# Fitting a nanobody to a helical face of NapD

This site on the chaperone NapD from Comamonadaceae poses a mixed chemical problem. It centres on a helix where aspartates, a histidine and an arginine sit among nonpolar side chains, so a binder has to cover hydrophobic surface while accommodating groups that are costly to remove from water.

Target sequence: MADELHIASLVVHVLPQALDPVGQALTTMGPVQVHGTHPDGKLVVTLEGPSADFILDQVAHIRLIDGVLNVSLVYQHAEPRQLLNEGVSHD

Starting nanobody: QLQLVESGGGLVQAGGSLRLSCTASGSYRVAGWFRQGPGKEREFVASINRSLGTTYYVDSVKGRFTISRDNAKNTLYLQMNSLKSEDTAVYYCAAVTNRPNEVSLHWGKGTRVTVSS

Here is the predicted structure of the unmutated complex.
Amino acid sequence: MADELHIASLVVHVLPQALDPVGQALTTMGPVQVHGTHPDGKLVVTLEGPSADFILDQVAHIRLIDGVLNVSLVYQHAEPRQLLNEGVSHD
Amino acid sequence: QLQLVESGGGLVQAGGSLRLSCTASGSYRVAGWFRQGPGKEREFVASINRSLGTTYYVDSVKGRFTISRDNAKNTLYLQMNSLKSEDTAVYYCAAVTNRPNEVSLHWGKGTRVTVSS
């Protein structure tokens, strides 16, 4: 059927001193956006990708970044790409 | 639950090589190696995606260490060449399993690598 866009929201829990380096590592990943941080060591992150497996692979990779203590997948859904006005694959 | 068993550690002279192995009792999405040197915190060394085979390395081991996996044997390898004394550590296998709403990190017991000068 039509292409889908999968979107996930995560809370990434890190050591407080790792907030900056983890945030920088996350922003160098492709379809990853950091939307906010908390001084006690939390980052709010969204992922976008072509499948649920892609999202889960990205989550697993984030879990292994130095300084990451935990990754909580808060929300995930898929929408048909023809109905989405997201910029993931249009640039 | 997922169990990870490391092997291949030992004593080696600087400049030498070792290959570490880690066998997993079940499926994982990403697996890799961490190490903890004397008096240091555990640090990331290398990782590999089970499916895609994509690898990542900490800068200090790039060009010297190679991570690979054999999906048929459910086994992860770390080939360590040009070893230096600062590579001395307990090396831990780690693997991530996840379902849509659960991410679990699993650890092995570790295998000791000692690099003598």

All structures and binding effects here come from calculation, not experiment. Numbering is sequential along each chain and follows no antibody scheme. Each variant is built on, and compared with, the current lead, meaning the best design so far.

## V96I

This substitution comes out behind the starting design in the prediction. Binder Val96, in CDR3, rests against target Ala60, Arg63 and Leu64. Isoleucine adds just one carbon, yet the variant cannot be placed reliably on NapD, which suggests little spare room.

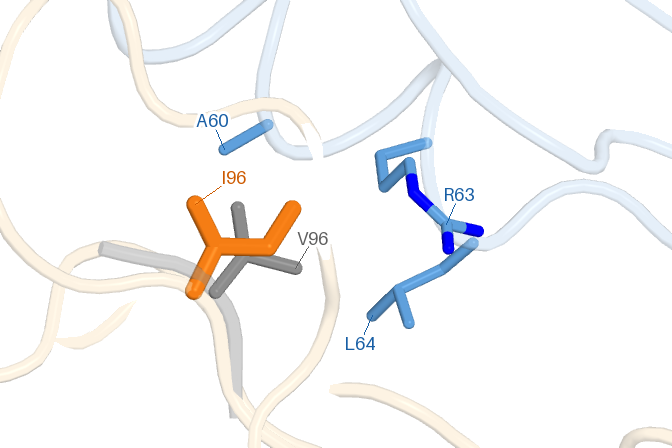
V96I is overlaid on the earlier pose, with the old side chain gray, the new one orange, and target Ala60, Arg63 and Leu64 blue. These views use one predicted model apiece and draw its polar contacts as dashes; a bond that most other predictions lack is treated as absent in the text.

## P100I/L105N

Together these CDR3 substitutions are expected to hurt. Binder Pro100 only grazes target Leu73, while binder Leu105 lies against target Arg63. Asparagine may cover the arginine's hydrocarbon stem poorly, but the variant has no dependable pose and either change could be responsible.

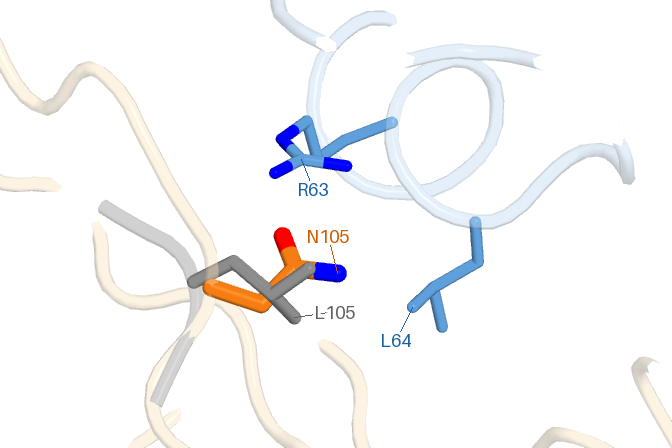
L105N is overlaid on the earlier pose beside target Arg63 and Leu64.

## S47T/N101G

This pair underperforms in silico. Binder Ser47 lightly touches target His61 and Leu64, and binder Asn101 has no consistent partner. No reliable binding mode emerges, and such sparse contacts do not explain why.

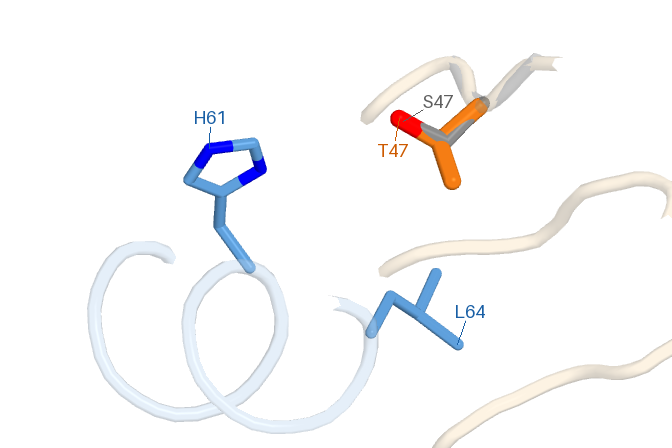
S47T is superimposed on the earlier pose near target His61 and Leu64.

## L105W

Tryptophan at binder position 105 is expected to reduce affinity. Leucine sits against target Arg63, whereas the variant's placement is uncertain. The broad, rigid indole may not fit the same space.

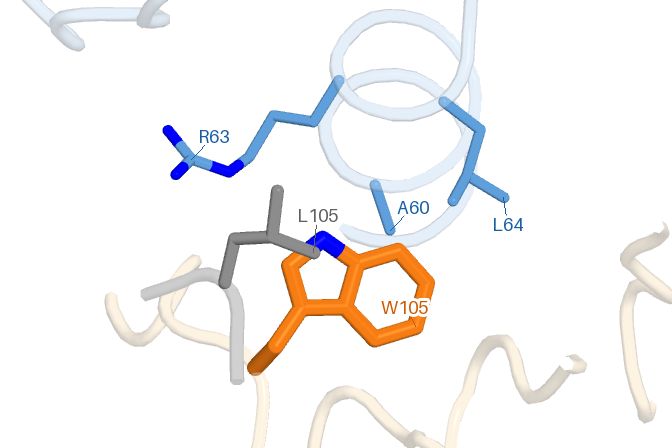
L105W is shown with target Ala60, Arg63 and Leu64.

## N49S

N49S comes out far ahead in the prediction and replaces the starting design as the current lead. In CDR2, Asn49 hardly reaches target Asp57, but the smaller serine settles against it.

Other contacts shift too. Binder Ser47 gains a hydrogen bond to target His61, binder Phe44 meets target Leu64, and binder Val30 trades target Leu64 for Asp57. Binder Asn98 loses its packing against target Leu56. Plausibly, the shorter side chain lets the whole face seat better.

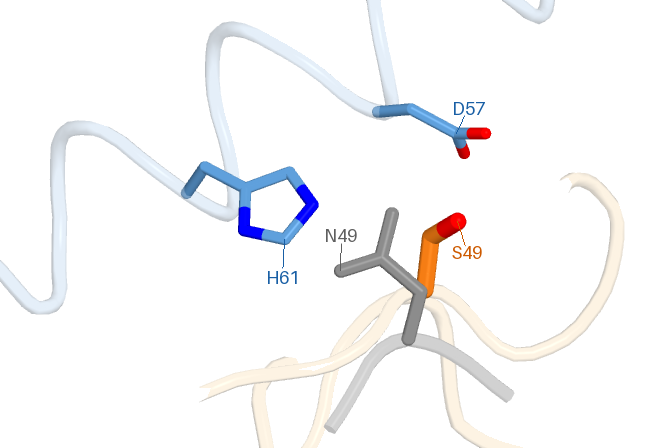
N49S appears beside target Asp57 and His61.

## R29L/N101S

The prediction puts this variant far behind. Arg29, in the binder's CDR1, forms salt bridges with target Asp53 and Asp57 and lies along Leu56 and Ala60. Leucine cannot pair with those acids, and no trustworthy pose remains. Since binder Asn101 has no stable contact, the lost charge is the likelier cause, though it is not tested alone.

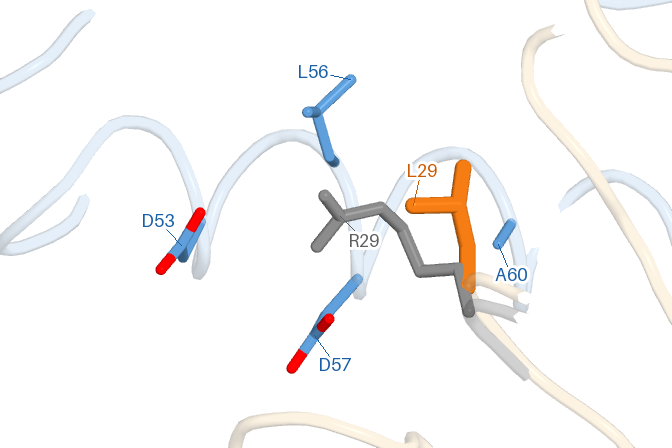
R29L is shown with target Asp53, Leu56, Asp57 and Ala60.

## Y56V/P100D

These substitutions are expected to reduce affinity. Binder Tyr56, just past CDR2, covers target Met29 and His61 and hydrogen-bonds to Gln58. Valine only brushes His61, and binder Thr54 loses its backbone hydrogen bond to that histidine. Neither residue at binder position 100 steadily engages NapD, so the missing ring is the more apparent explanation.

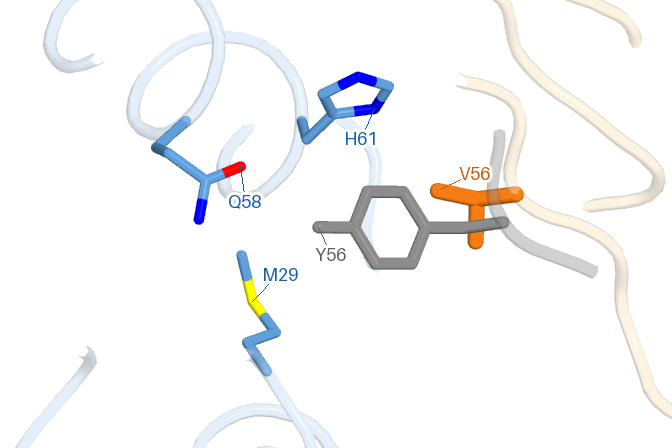
Y56V is drawn with target Met29, Gln58 and His61.

## L52R/P100G

This pair is expected to enhance affinity, and both substitutions join the current lead. In CDR2, Leu52 leans on target Phe54. Arginine keeps that contact while adding a salt bridge to target Asp57 and a hydrogen bond to target Ser51. Its long stem and positive tip seem suited to an aromatic ring flanked by acids.

In exchange, binder Ser49 loses its packing, and binder Thr54 and Tyr56 lose their hydrogen bonds. Gly100 makes no lasting contact but could contribute through CDR3 flexibility.

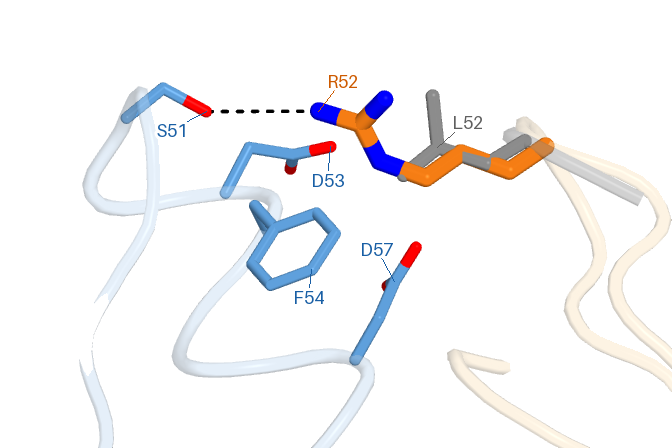
L52R is shown among target Ser51, Asp53, Phe54 and Asp57.

## A31M/N98I

A31M/N98I outperforms the current lead in silico and takes its place. Binder Asn98 only skims target Leu56, whereas isoleucine nestles against Leu56 and Val59, matching nonpolar surfaces. Binder residue 31 barely reaches target Leu64 either way, so Ile98 is the more plausible contributor, although the two are not separated. Target Asp57 also regains packing with binder Ser49 and loses it with binder Arg29.

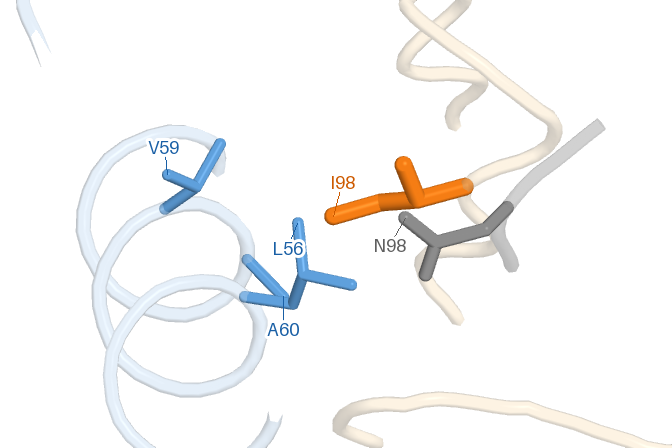
N98I appears with target Leu56, Val59 and Ala60.

## S49Y/I98W

This variant is expected to hurt a great deal. Binder Tyr49 keeps serine's contact with target Asp57, adds His61 and hydrogen-bonds to Gln58. Binder Trp98 retains target Leu56 and Val59, bonds to the Leu56 backbone and reaches Leu73. CDR3 also gains backbone hydrogen bonds with target Val71 and Leu73.

However, binder Val30 leaves target His61, and framework Phe44 loses both its packing against target Leu64 and its backbone hydrogen bond to target Asp66. The larger rings may tilt the nanobody, buying new contacts at the expense of more useful ones.

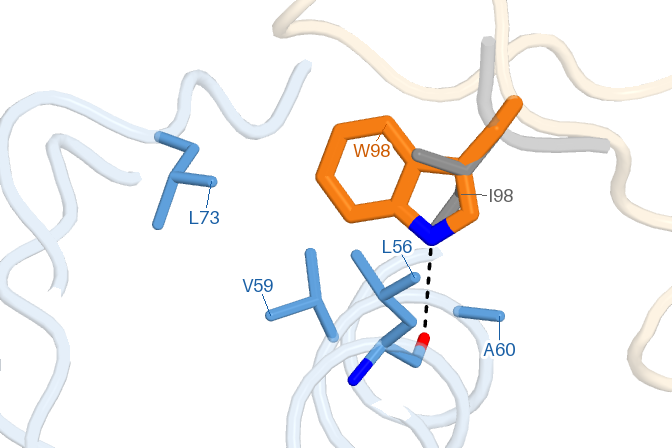
I98W is shown with target Leu56, Val59, Ala60 and Leu73.

## V30W/V96S

These changes come out far behind in the prediction. Binder Trp30 extends valine's coverage of target Ala60 and His61 to Asp57 and Leu64, and hydrogen-bonds to the Asp57 backbone. Binder Ser96 bonds to the backbone of target Ala60 but gives up Arg63. Binder Phe44 again loses both contacts. Added bulk in CDR1, lost hydrophobic surface in CDR3, or both could be at fault.

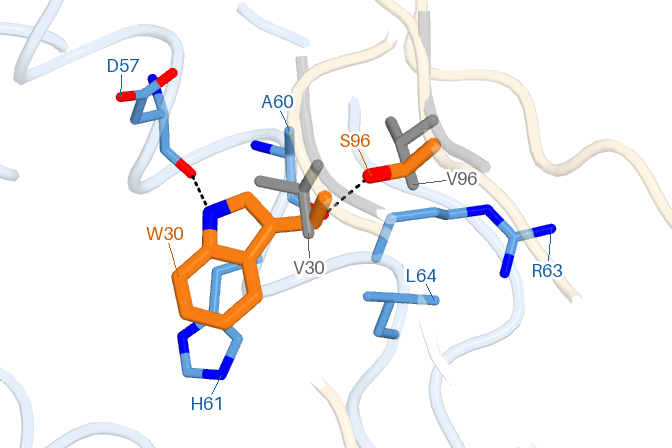
V30W/V96S is drawn with target Asp57, Ala60, His61, Arg63 and Leu64.

## R29L/Y56Q

In silico, this combination underperforms. Binder Leu29 touches target Leu56 and Ala60 but forfeits arginine's salt bridges, while binder Gln56 keeps target His61 and drops Met29. CDR2 picks up hydrogen bonds to target Asp53 and Asp57, apparently too little compensation. Binder Phe44 also disengages, and binder Ile98 leaves target Leu56.

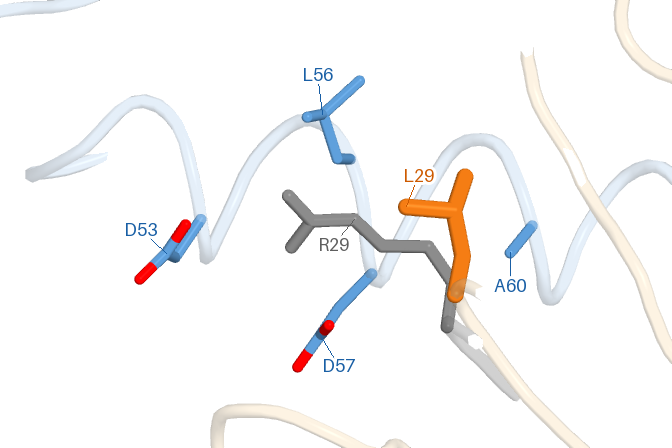
R29L appears beside target Asp53, Leu56, Asp57 and Ala60.

## I98L/L105K

Reduced affinity is expected from this pair. Leucine at binder position 98 keeps target Leu56 but exchanges Val59 for Ala60. Binder Lys105 still lies against target Arg63 and adds Leu64, yet it puts a positive charge beside the arginine. Repulsion is a reasonable inference, with altered packing possibly adding to it.

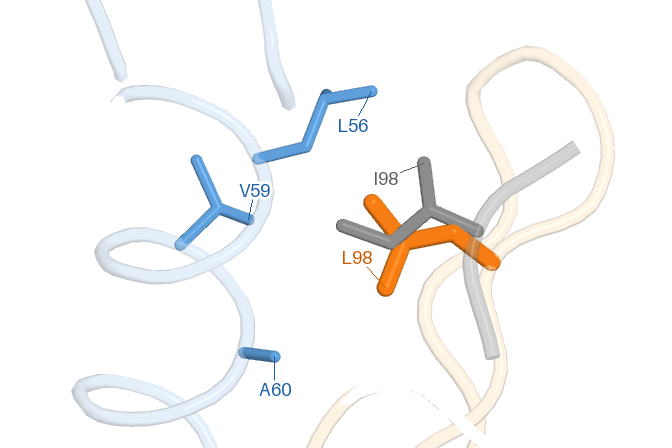
I98L is shown with target Leu56, Val59 and Ala60.

## G100L

G100L comes out about level in the prediction, so the current lead keeps glycine. Binder Gly100 makes only glancing contact with target Leu73, and leucine finds no steady partner. The added hydrophobic surface seems to have nothing to cover.

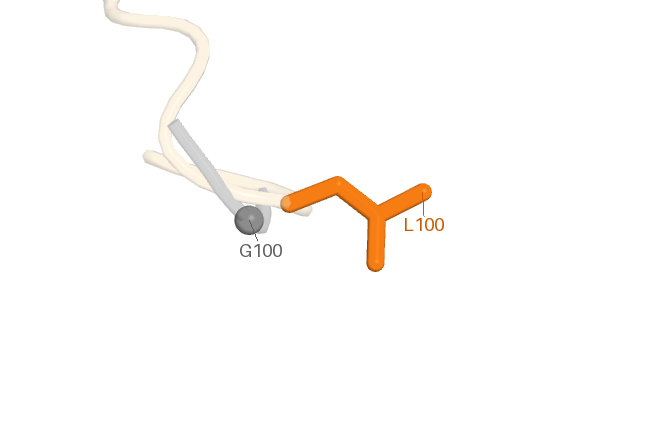
G100L is shown with no target residue close enough to draw.

## S49K/L105Y

This variant underperforms by a wide margin in silico. Binder Ser49 and Leu105 sit against target Asp57 and Arg63 respectively, and enlarging both leaves no credible pose. Lysine looks like a natural partner for aspartate, but crowding at either position may override that attraction.

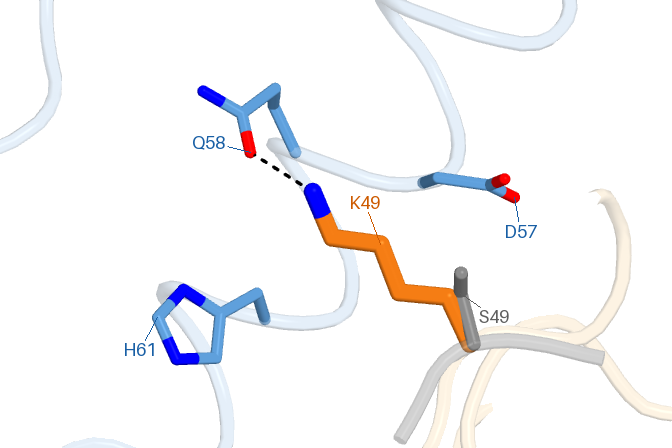
S49K is drawn with target Asp57, Gln58 and His61.

## S49G/Y56M

These substitutions are expected to reduce affinity sharply. Binder Gly49 gives up target Asp57 and only brushes His61, while binder Met56 holds target His61 but loses Met29. Both remove packing, and glycine may also loosen CDR2, so their shares of the loss are unclear.

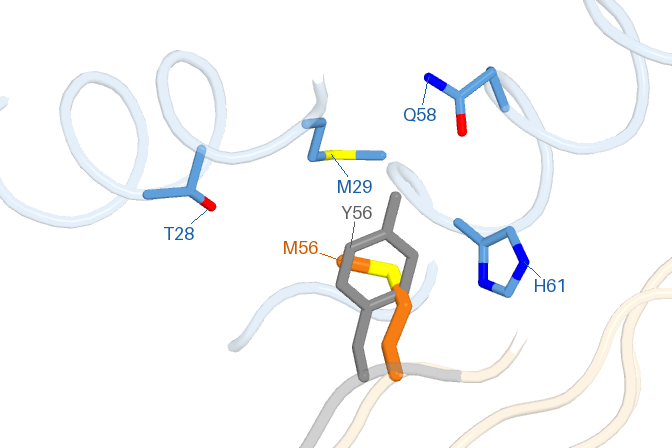
Y56M appears with target Thr28, Met29, Gln58 and His61.

## What this NapD surface wants

The best design overall carries A31M/N49S/L52R/N98I/P100G and comes out far ahead of the start in the prediction, with a confidently modelled interface.

Final sequence: QLQLVESGGGLVQAGGSLRLSCTASGSYRVMGWFRQGPGKEREFVASISRSRGTTYYVDSVKGRFTISRDNAKNTLYLQMNSLKSEDTAVYYCAAVTIRGNEVSLHWGKGTRVTVSS

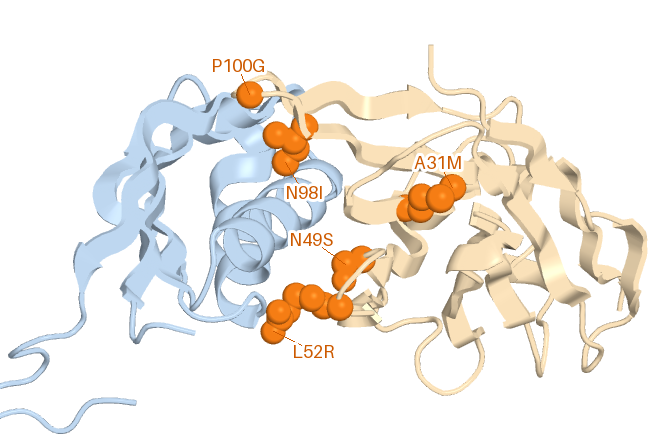
The final complex shows NapD in pale blue and the nanobody in pale orange, with side chains that differ from the start as orange spheres.

At the acidic end of the helix, the predictions favor positive charge. Binder Arg29 bridges target Asp53 and Asp57, and binder Arg52 covers target Phe54, although its own salt bridge does not persist in the final model.

Along the nonpolar stretch, they favor moderately sized aliphatic side chains: binder Val30 and Val96 around target Ala60, binder Ile98 on target Leu56 and Val59, and binder Val103 and Leu105 against target Arg63. Binder Phe34 and Phe44 cover target Leu64, with Phe44 also making a backbone hydrogen bond to target Asp66. Binder Tyr56 spans target Met29 and His61, and that histidine also hydrogen-bonds to binder Ser47 and Thr54.

The clearest single preference is serine over asparagine at binder position 49. Variants carrying glycine, lysine or tyrosine there all rank far below the serine design, though each has a second substitution. The predictions also argue against extra bulk at binder positions 96 and 105 and, less directly, against removing Arg29 or Tyr56, placing a positive charge beside target Arg63, or adding large rings that gain local contacts while Phe44 lifts away.